# Fitting a minibinder to a Zn-dependent protease

The surface covered by this 64-residue minibinder is made mostly of loops, with hydrophobic side chains set among positively charged ones. It belongs to our target, a Zn-dependent protease from Bacteroidales.

Target sequence: MCRKMNNRIFESILLCALFLLMGSCKKSTPVSTTTEQKSAVPVVCVYTLGAVNENLQRAMMDSLRVHYPKCRMVGNIHLPDSALTTERNDHKRYRADVLNKVLCHYKSDSTIVVGLTQADIGLDNFRGRAHSGIMGLASGIGTGVAVFSSYRPHGNGQLFSVMLHELGHAQGLRHCPDIKCMMQNAKGGNPFRKTNVFCDKCKKYMESKHWKL

Starting binder: MYKLLNVQYDEWYIYNEKTKSLREVDEEDALAFKSAEDLRAFIEKNVTELQLNSLVNSEIVKFD

In silico complex, binder last:
Amino acid sequence: MCRKMNNRIFESILLCALFLLMGSCKKSTPVSTTTEQKSAVPVVCVYTLGAVNENLQRAMMDSLRVHYPKCRMVGNIHLPDSALTTERNDHKRYRADVLNKVLCHYKSDSTIVVGLTQADIGLDNFRGRAHSGIMGLASGIGTGVAVFSSYRPHGNGQLFSVMLHELGHAQGLRHCPDIKCMMQNAKGGNPFRKTNVFCDKCKKYMESKHWKL
Amino acid sequence: MYKLLNVQYDEWYIYNEKTKSLREVDEEDALAFKSAEDLRAFIEKNVTELQLNSLVNSEIVKFD
């Protein structure tokens, strides 16, 4: 974890859970044991998954730094065999949900974790076929963990838009009905050819999360 | 009643006939059928192939 040394990694530990319950993280009126942890600006920690071209890493970090200066390229994580699927024509694809589970081990209360891979990523689709290709996936709304892949986007601009979309989810945004918004549902397409901005509502939300947009 | 739920993001869907696509809505507004099989058949028949292939983490669930 980019924080690994912070306190929240062991959220399942009974004693830690007890202290967290006594400490209330963000949402209560003060009490004598209130440890409403003042939200410092979290660090966006970028990990590569498998081999990633250095120029691509640099391009992503240069773009990220403009919009969120408190960010770091932390290191590389091996693509786990447990995420691997092999398609009919020997095409390899990695399960994005499994990649996010690995990335969650690196999450702390002071960090946002995002994985960049060049490998194709996917999930099971509605028709029960494994391996539907996707561009990125947050581990959940507001979880602070996401993964994205350069395999499908065309060029660094579209790839950065995918990163922002997934970080929007990781920081609490759901899909937006505005078809001009970066948070729209792609629906199997690639909307980032046509739009690379947040609508006003989503922009204000991201700015409240310390983004410069 | 049965509705389509994205279990990753807790998003529910309605069908848009003009675009032949699913759109995110609140649960109370979501497309609902009395039969899970009928809902699946409707989605598979009417939603674009492009969206169907990208419709990940979505399940038909019973809702009372």

All structures and binding effects here come from computation, not measurement. Each step compares a variant with the reference, the best design so far. Mutations are always in the binder, and residues numbered above 64 always belong to the target.

## R23W

Binder R23, on the third strand, has no lasting contact with the target. If we make R23W, do we lose predicted affinity?

No, we gain it. W23 rests against target P177, I179 and K187, probably because its broad ring can cover their nonpolar surfaces. This variant becomes the reference.

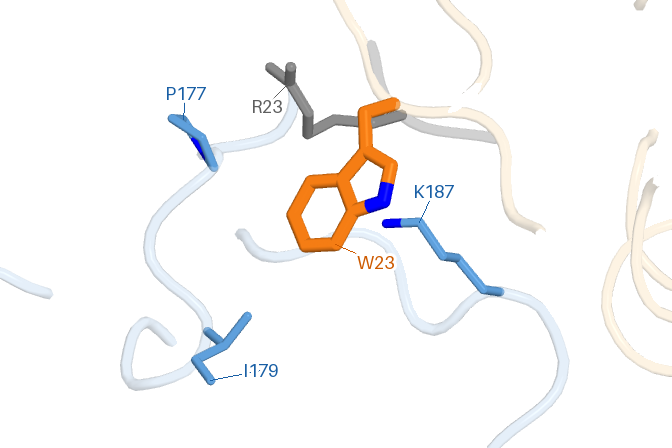
R23W is shown with the old side chain in gray, the new one in orange, and target P177, I179 and K187 in blue. Throughout, dashed lines are the polar contacts of just the one model drawn; a bond that most other predictions lack is treated as absent in the text.

## L22D/E24Q

On the same strand, L22 grazes target K187, while E24 lies against H175 and hydrogen-bonds to N185. Does L22D/E24Q compromise recognition of the target?

Yes, predicted recognition suffers badly, and no reliable complex emerges. Either mutation could be responsible, and we keep neither.

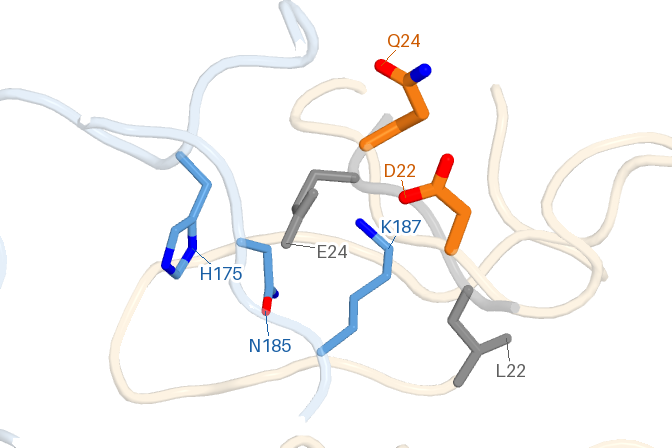
L22D/E24Q is overlaid on the reference pose near target H175, N185 and K187.

## Q8I/N53D

Loop residue Q8 hydrogen-bonds to the target backbone at A138 and S139, and N53, in the second helix, to R127. Does Q8I/N53D weaken the interaction?

No, the modelled interaction tightens. I8 only brushes L137 through G140, while D53 forms salt bridges with R127 and R129. Charge pairing may help, though neither mutation is tested alone. Both carry forward.

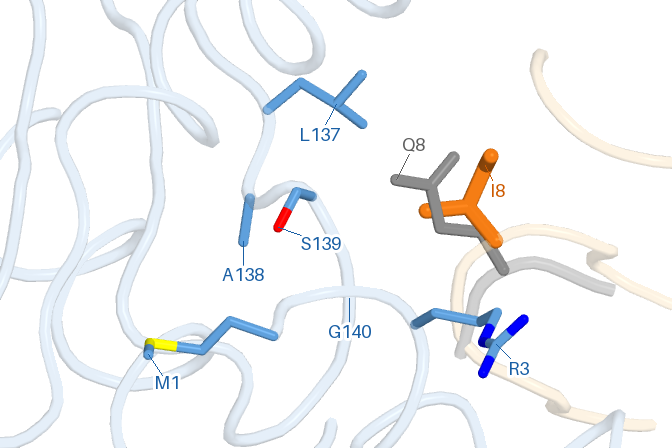
Q8I appears beside target L137, A138, S139 and G140.

## L50F/L52G

In the second helix, L50 sits against target G188, and L52 skims N125 through R127. What happens to binding with L50F/L52G?

Predicted binding deteriorates sharply, with no dependable placement of the binder. Phenylalanine may crowd the target loop, or glycine may loosen the helix. The reference stands.

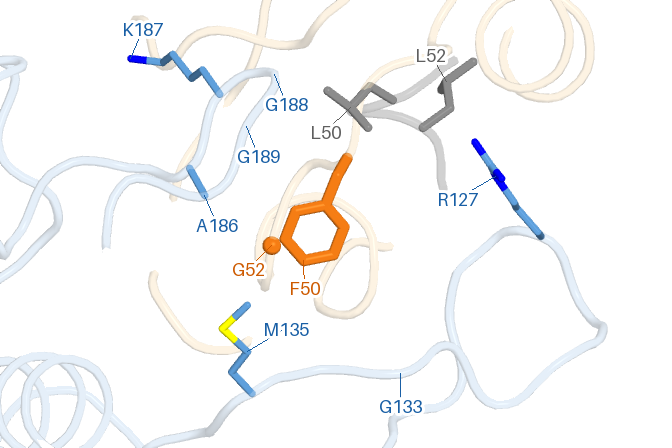
L50F/L52G is shown with target residues including R127, K187 and G188.

## L4N/D10T

L4, on the first strand, contacts target F126, and D10, on the second, hydrogen-bonds through its backbone to R174. Does binding rise after L4N/D10T?

No, it is predicted to fall steeply, leaving the binder's position uncertain. Polar asparagine may be a poor partner for the F126 ring, but D10T could also contribute.

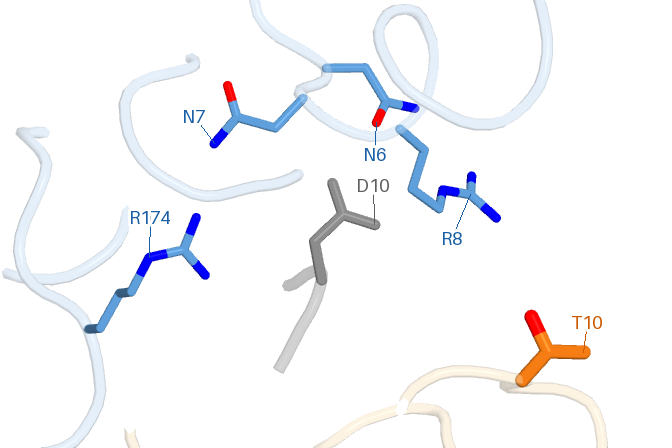
D10T is superimposed on the reference pose near target N6, N7, R8 and R174.

## E11R/L55M

Strand residue E11 hydrogen-bonds to target H175, while loop residue L55 leans on F126 and bonds to its backbone. If we make E11R/L55M, do we lose affinity?

Yes, computed affinity plunges, and no convincing complex forms. Placing a positive charge near target R174 is one plausible cause.

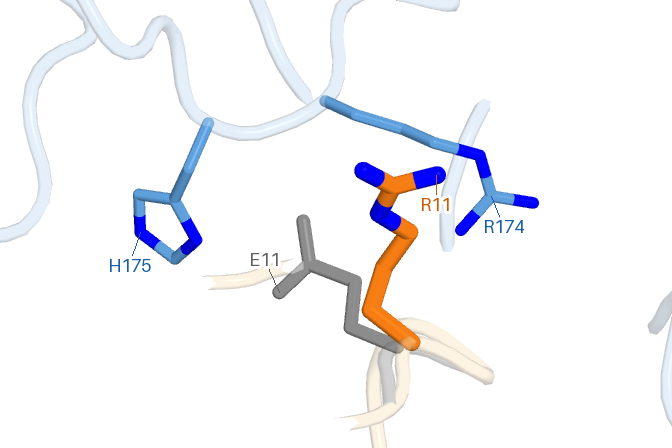
E11R is laid over the reference pose beside target R174 and H175.

## Q51Y

Q51, in the second helix, touches target K187. Does Q51Y compromise recognition?

Yes, predicted recognition is compromised. Y51 still meets K187, but binder S21 loses that contact, W23 loses I179, and E11 no longer packs against H175. The larger ring seems to disturb the surrounding fit, so glutamine stays.

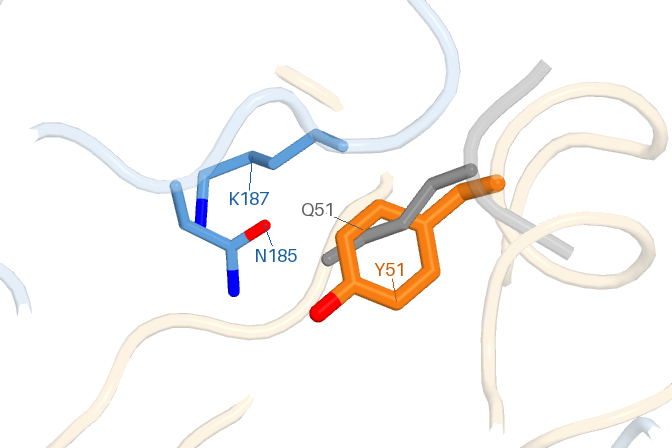
Q51Y is drawn with target N185 and K187.

## L22I/E44D

L22 lightly touches target K187, and E44, in the first helix, lies against R127. Does L22I/E44D weaken the interaction?

Yes, it greatly weakens the modelled interaction, and the binder finds no settled position. Both mutations look conservative, yet aspartate's shorter reach or isoleucine's different branching may spoil the fit.

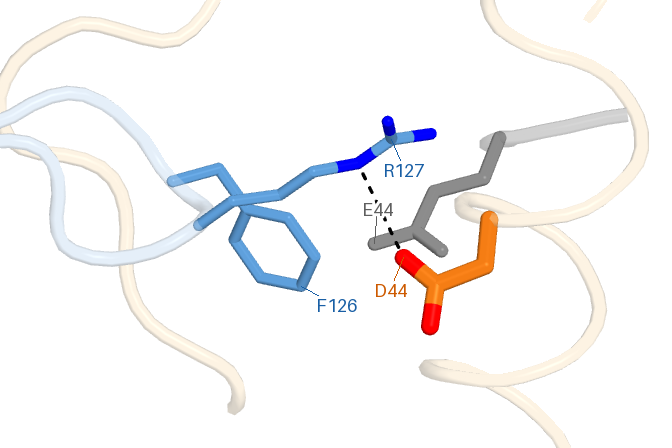
E44D appears next to target F126 and R127.

## D10E/D53N

The backbone of D10 bonds to target R174, and D53 pairs with R127 and R129. What happens to binding when the binder carries D10E/D53N?

Binding is predicted to improve. E10 keeps the backbone bond, N53 trades the salt bridges for a hydrogen bond to R127, and binder N57 gains contacts with L123 and D124. Those additions may outweigh the lost charge pairs. Both mutations enter the reference.

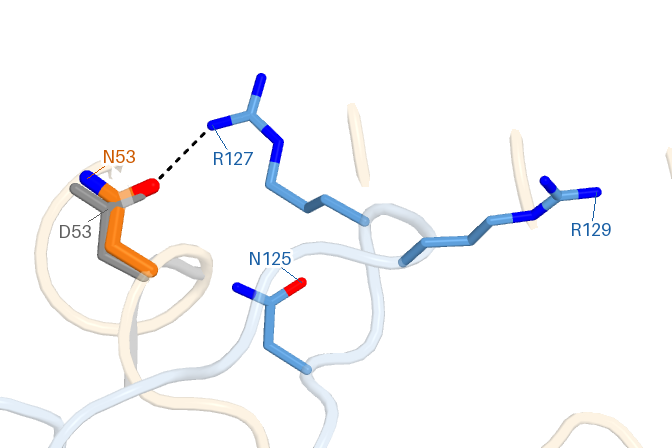
D53N is shown among target N125, R127 and R129.

## I8V/L55H

I8 now rests on target L137, and L55 on F126. Does binding rise after I8V/L55H?

No, predicted binding falls a long way. H55 preserves the F126 contacts, but V8 merely grazes A138 through I141, and both it and binder Y9 lose L137. Thinner hydrophobic packing may be the cost, although histidine could share the blame.

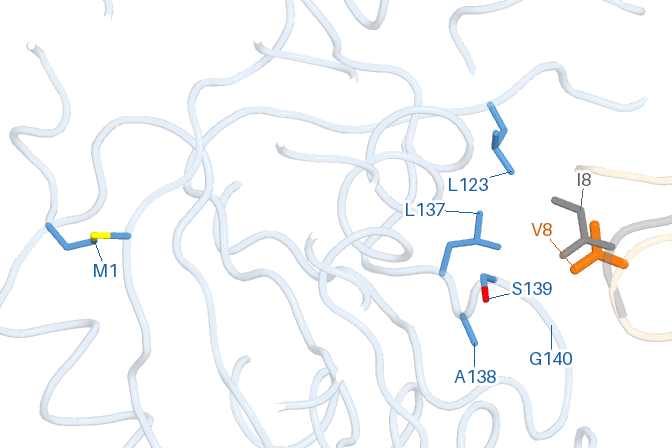
I8V is drawn with target residues including L123, L137 and A138.

## I43R/N57D

I43, in the first helix, contacts target F126, while loop residue N57 meets L123 and the backbone of D124. If we make I43R/N57D, do we lose affinity?

Yes, expected affinity drops heavily, with no trustworthy binding mode. Arginine may disrupt nonpolar packing, and aspartate may repel D124.

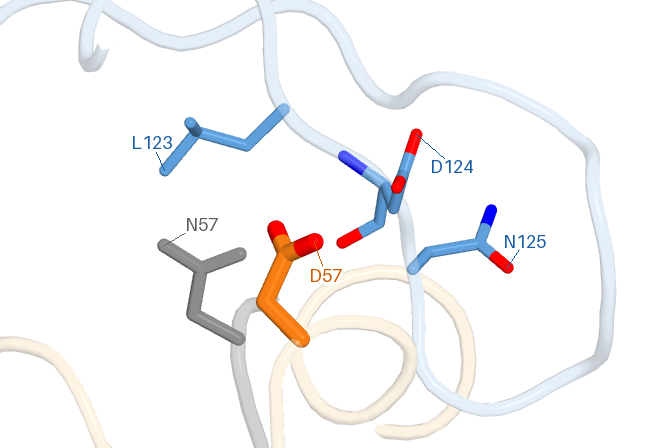
N57D is placed on the reference pose beside target L123, D124 and N125.

## L55G/N57M

Within one binder loop, L55 holds target F126, and N57 touches L123 and D124. Does L55G/N57M compromise recognition?

No, predicted recognition improves. G55 gives up F126, M57 lies against D97, L123 and D124, and the binder shifts. I8 reaches L123, while E11 exchanges its H175 hydrogen bonds for a salt bridge with R174. Glycine's flexibility and methionine's reach may together allow a better fit. We keep both.

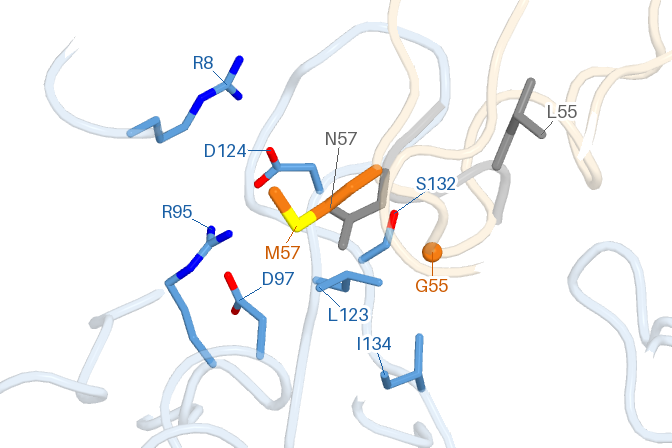
L55G/N57M is shown with target residues including D97, L123, D124 and I134.

## E24Y/G55I

E24 hydrogen-bonds to target H175 and N185, and G55 only skims the loops around L123 and I134. Does E24Y/G55I weaken the interaction?

Yes, the computed interaction is far weaker, and no clear arrangement appears. Tyrosine may break those hydrogen bonds, or isoleucine may not fit the shifted interface.

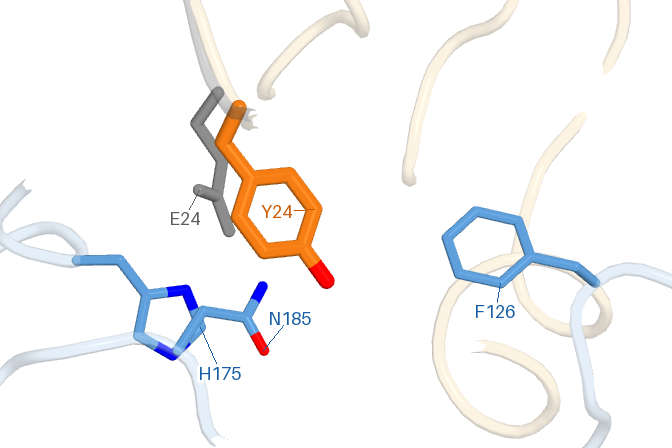
E24Y is overlaid on the reference pose with target F126, H175 and N185.

## L4I

Binder L4 still presses against target F126. What happens to binding with L4I?

Predicted binding deteriorates severely. I4 makes no steady contact, the binder moves, and the E11–R174 salt bridge and M57–D97 contact disappear. Isoleucine is just as hydrophobic, so leucine's shape probably matters here.

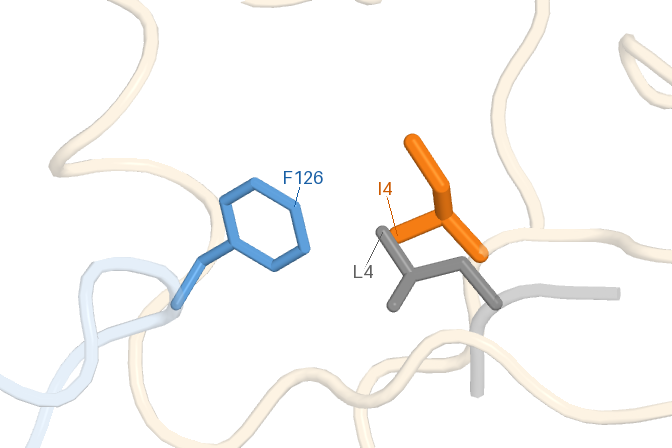
L4I appears beside target F126.

## Q51D/N53D

Q51 now touches target F126 as well as K187, and N53 hydrogen-bonds to R127. Does binding rise after Q51D/N53D?

No, modelled binding falls sharply, without a credible complex. D53 appeared in an earlier reference, which casts suspicion on Q51D, although the binder has shifted since then.

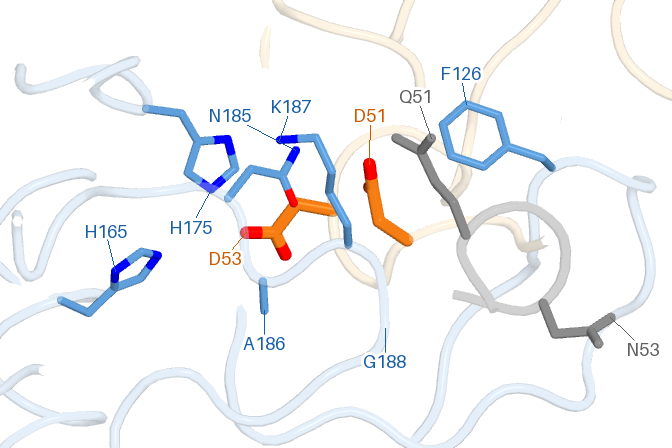
Q51D/N53D is superimposed on the reference pose near target F126, H175, N185 and K187.

## Y9V/E11W

Loop residue Y9 nestles among target L137, A138, G140, I141, H169 and H175, and E11 pairs with R174. If we make Y9V/E11W, do we lose affinity?

Yes, predicted affinity falls drastically, and the binder cannot be placed with confidence. Valine is probably too small for tyrosine's site, and tryptophan cannot form the salt bridge.

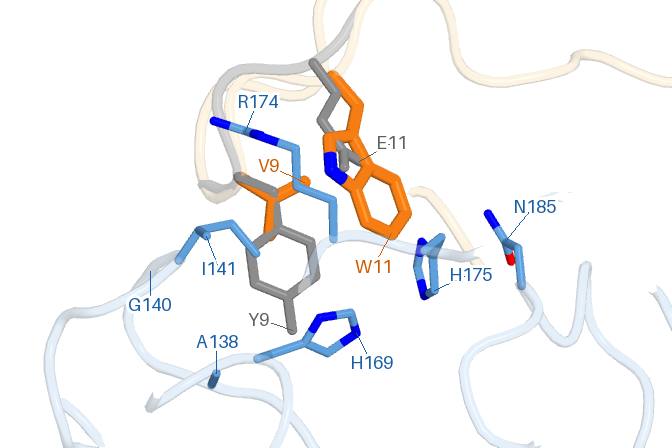
Y9V/E11W is laid over the reference pose near target A138, I141, H169, R174 and H175.

## Q51M

Binder Q51 lies against target F126 and K187. Does Q51M compromise recognition?

Yes, computed recognition is much poorer, with no well-defined complex. Methionine is similar in size, so glutamine's polar amide may matter, though its contacts do not show why.

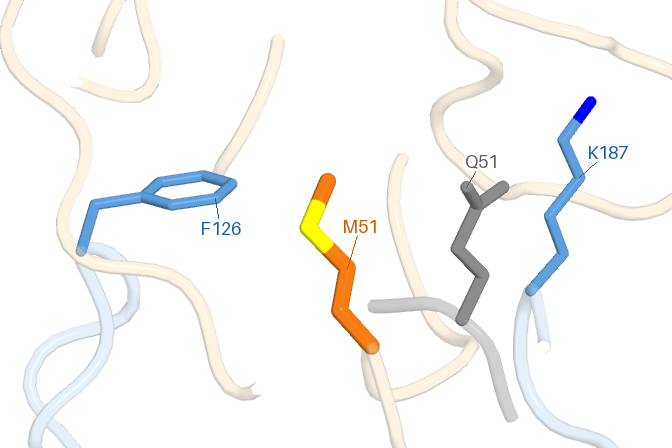
Q51M is drawn with target F126 and K187.

## W23Y/G55P

W23 covers target P177, I179 and K187, while G55 makes only glancing contacts. Does W23Y/G55P weaken the interaction?

Yes, it weakens the predicted interaction. P55 settles against L123, S132 and I134, but Y23 retains only K187. The smaller ring or stiffer loop may cost more than the new packing returns.

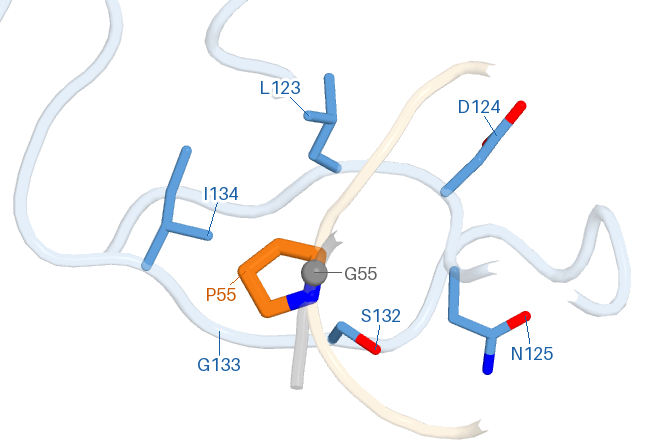
G55P is shown with target residues including L123, S132 and I134.

## What this target wants from a binder

The best design in the series is the reference reached with L55G/N57M. It carries Q8I/D10E/R23W/L55G/N57M and is predicted to bind far better than the start, through a confidently modelled interface.

Final binder: MYKLLNVIYEEWYIYNEKTKSLWEVDEEDALAFKSAEDLRAFIEKNVTELQLNSGVMSEIVKFD

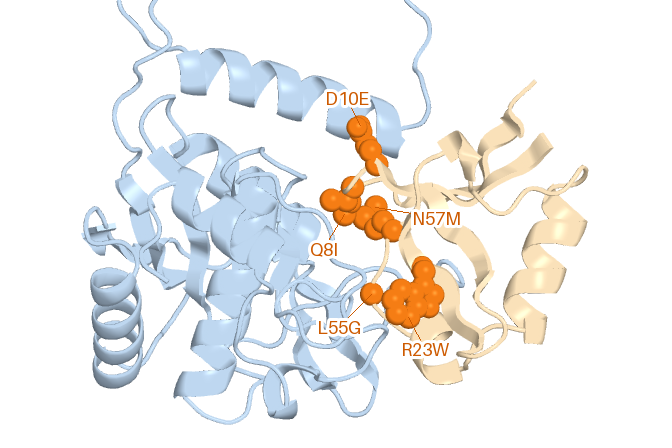
The whole final complex shows the target in pale blue and the binder in pale orange, with orange spheres for side chains that differ from the start.

The predictions favor large aromatics at two binder positions: tryptophan at 23, over target P177, I179 and K187, and tyrosine at 9, near I141 and H169. Beside target F126, they prefer leucine at 4 and glutamine at 51. Hydrophobic I8 and M57 cover target L123, with flexible G55 nearby. Binder glutamates at 11, 44 and 49 pair with target R174 or R127, while E24 and N53 supply hydrogen bonds. Only positions 4, 23 and 51 are tested singly, so the other preferences are less certain.

The predictions argue against shrinking the aromatics, putting like charges near target R174 or D124, and replacing nonpolar partners of F126 with polar ones. They also discourage trusting a swap for its similar size: around F126, the favored side chains appear to need the matching shape and polarity too.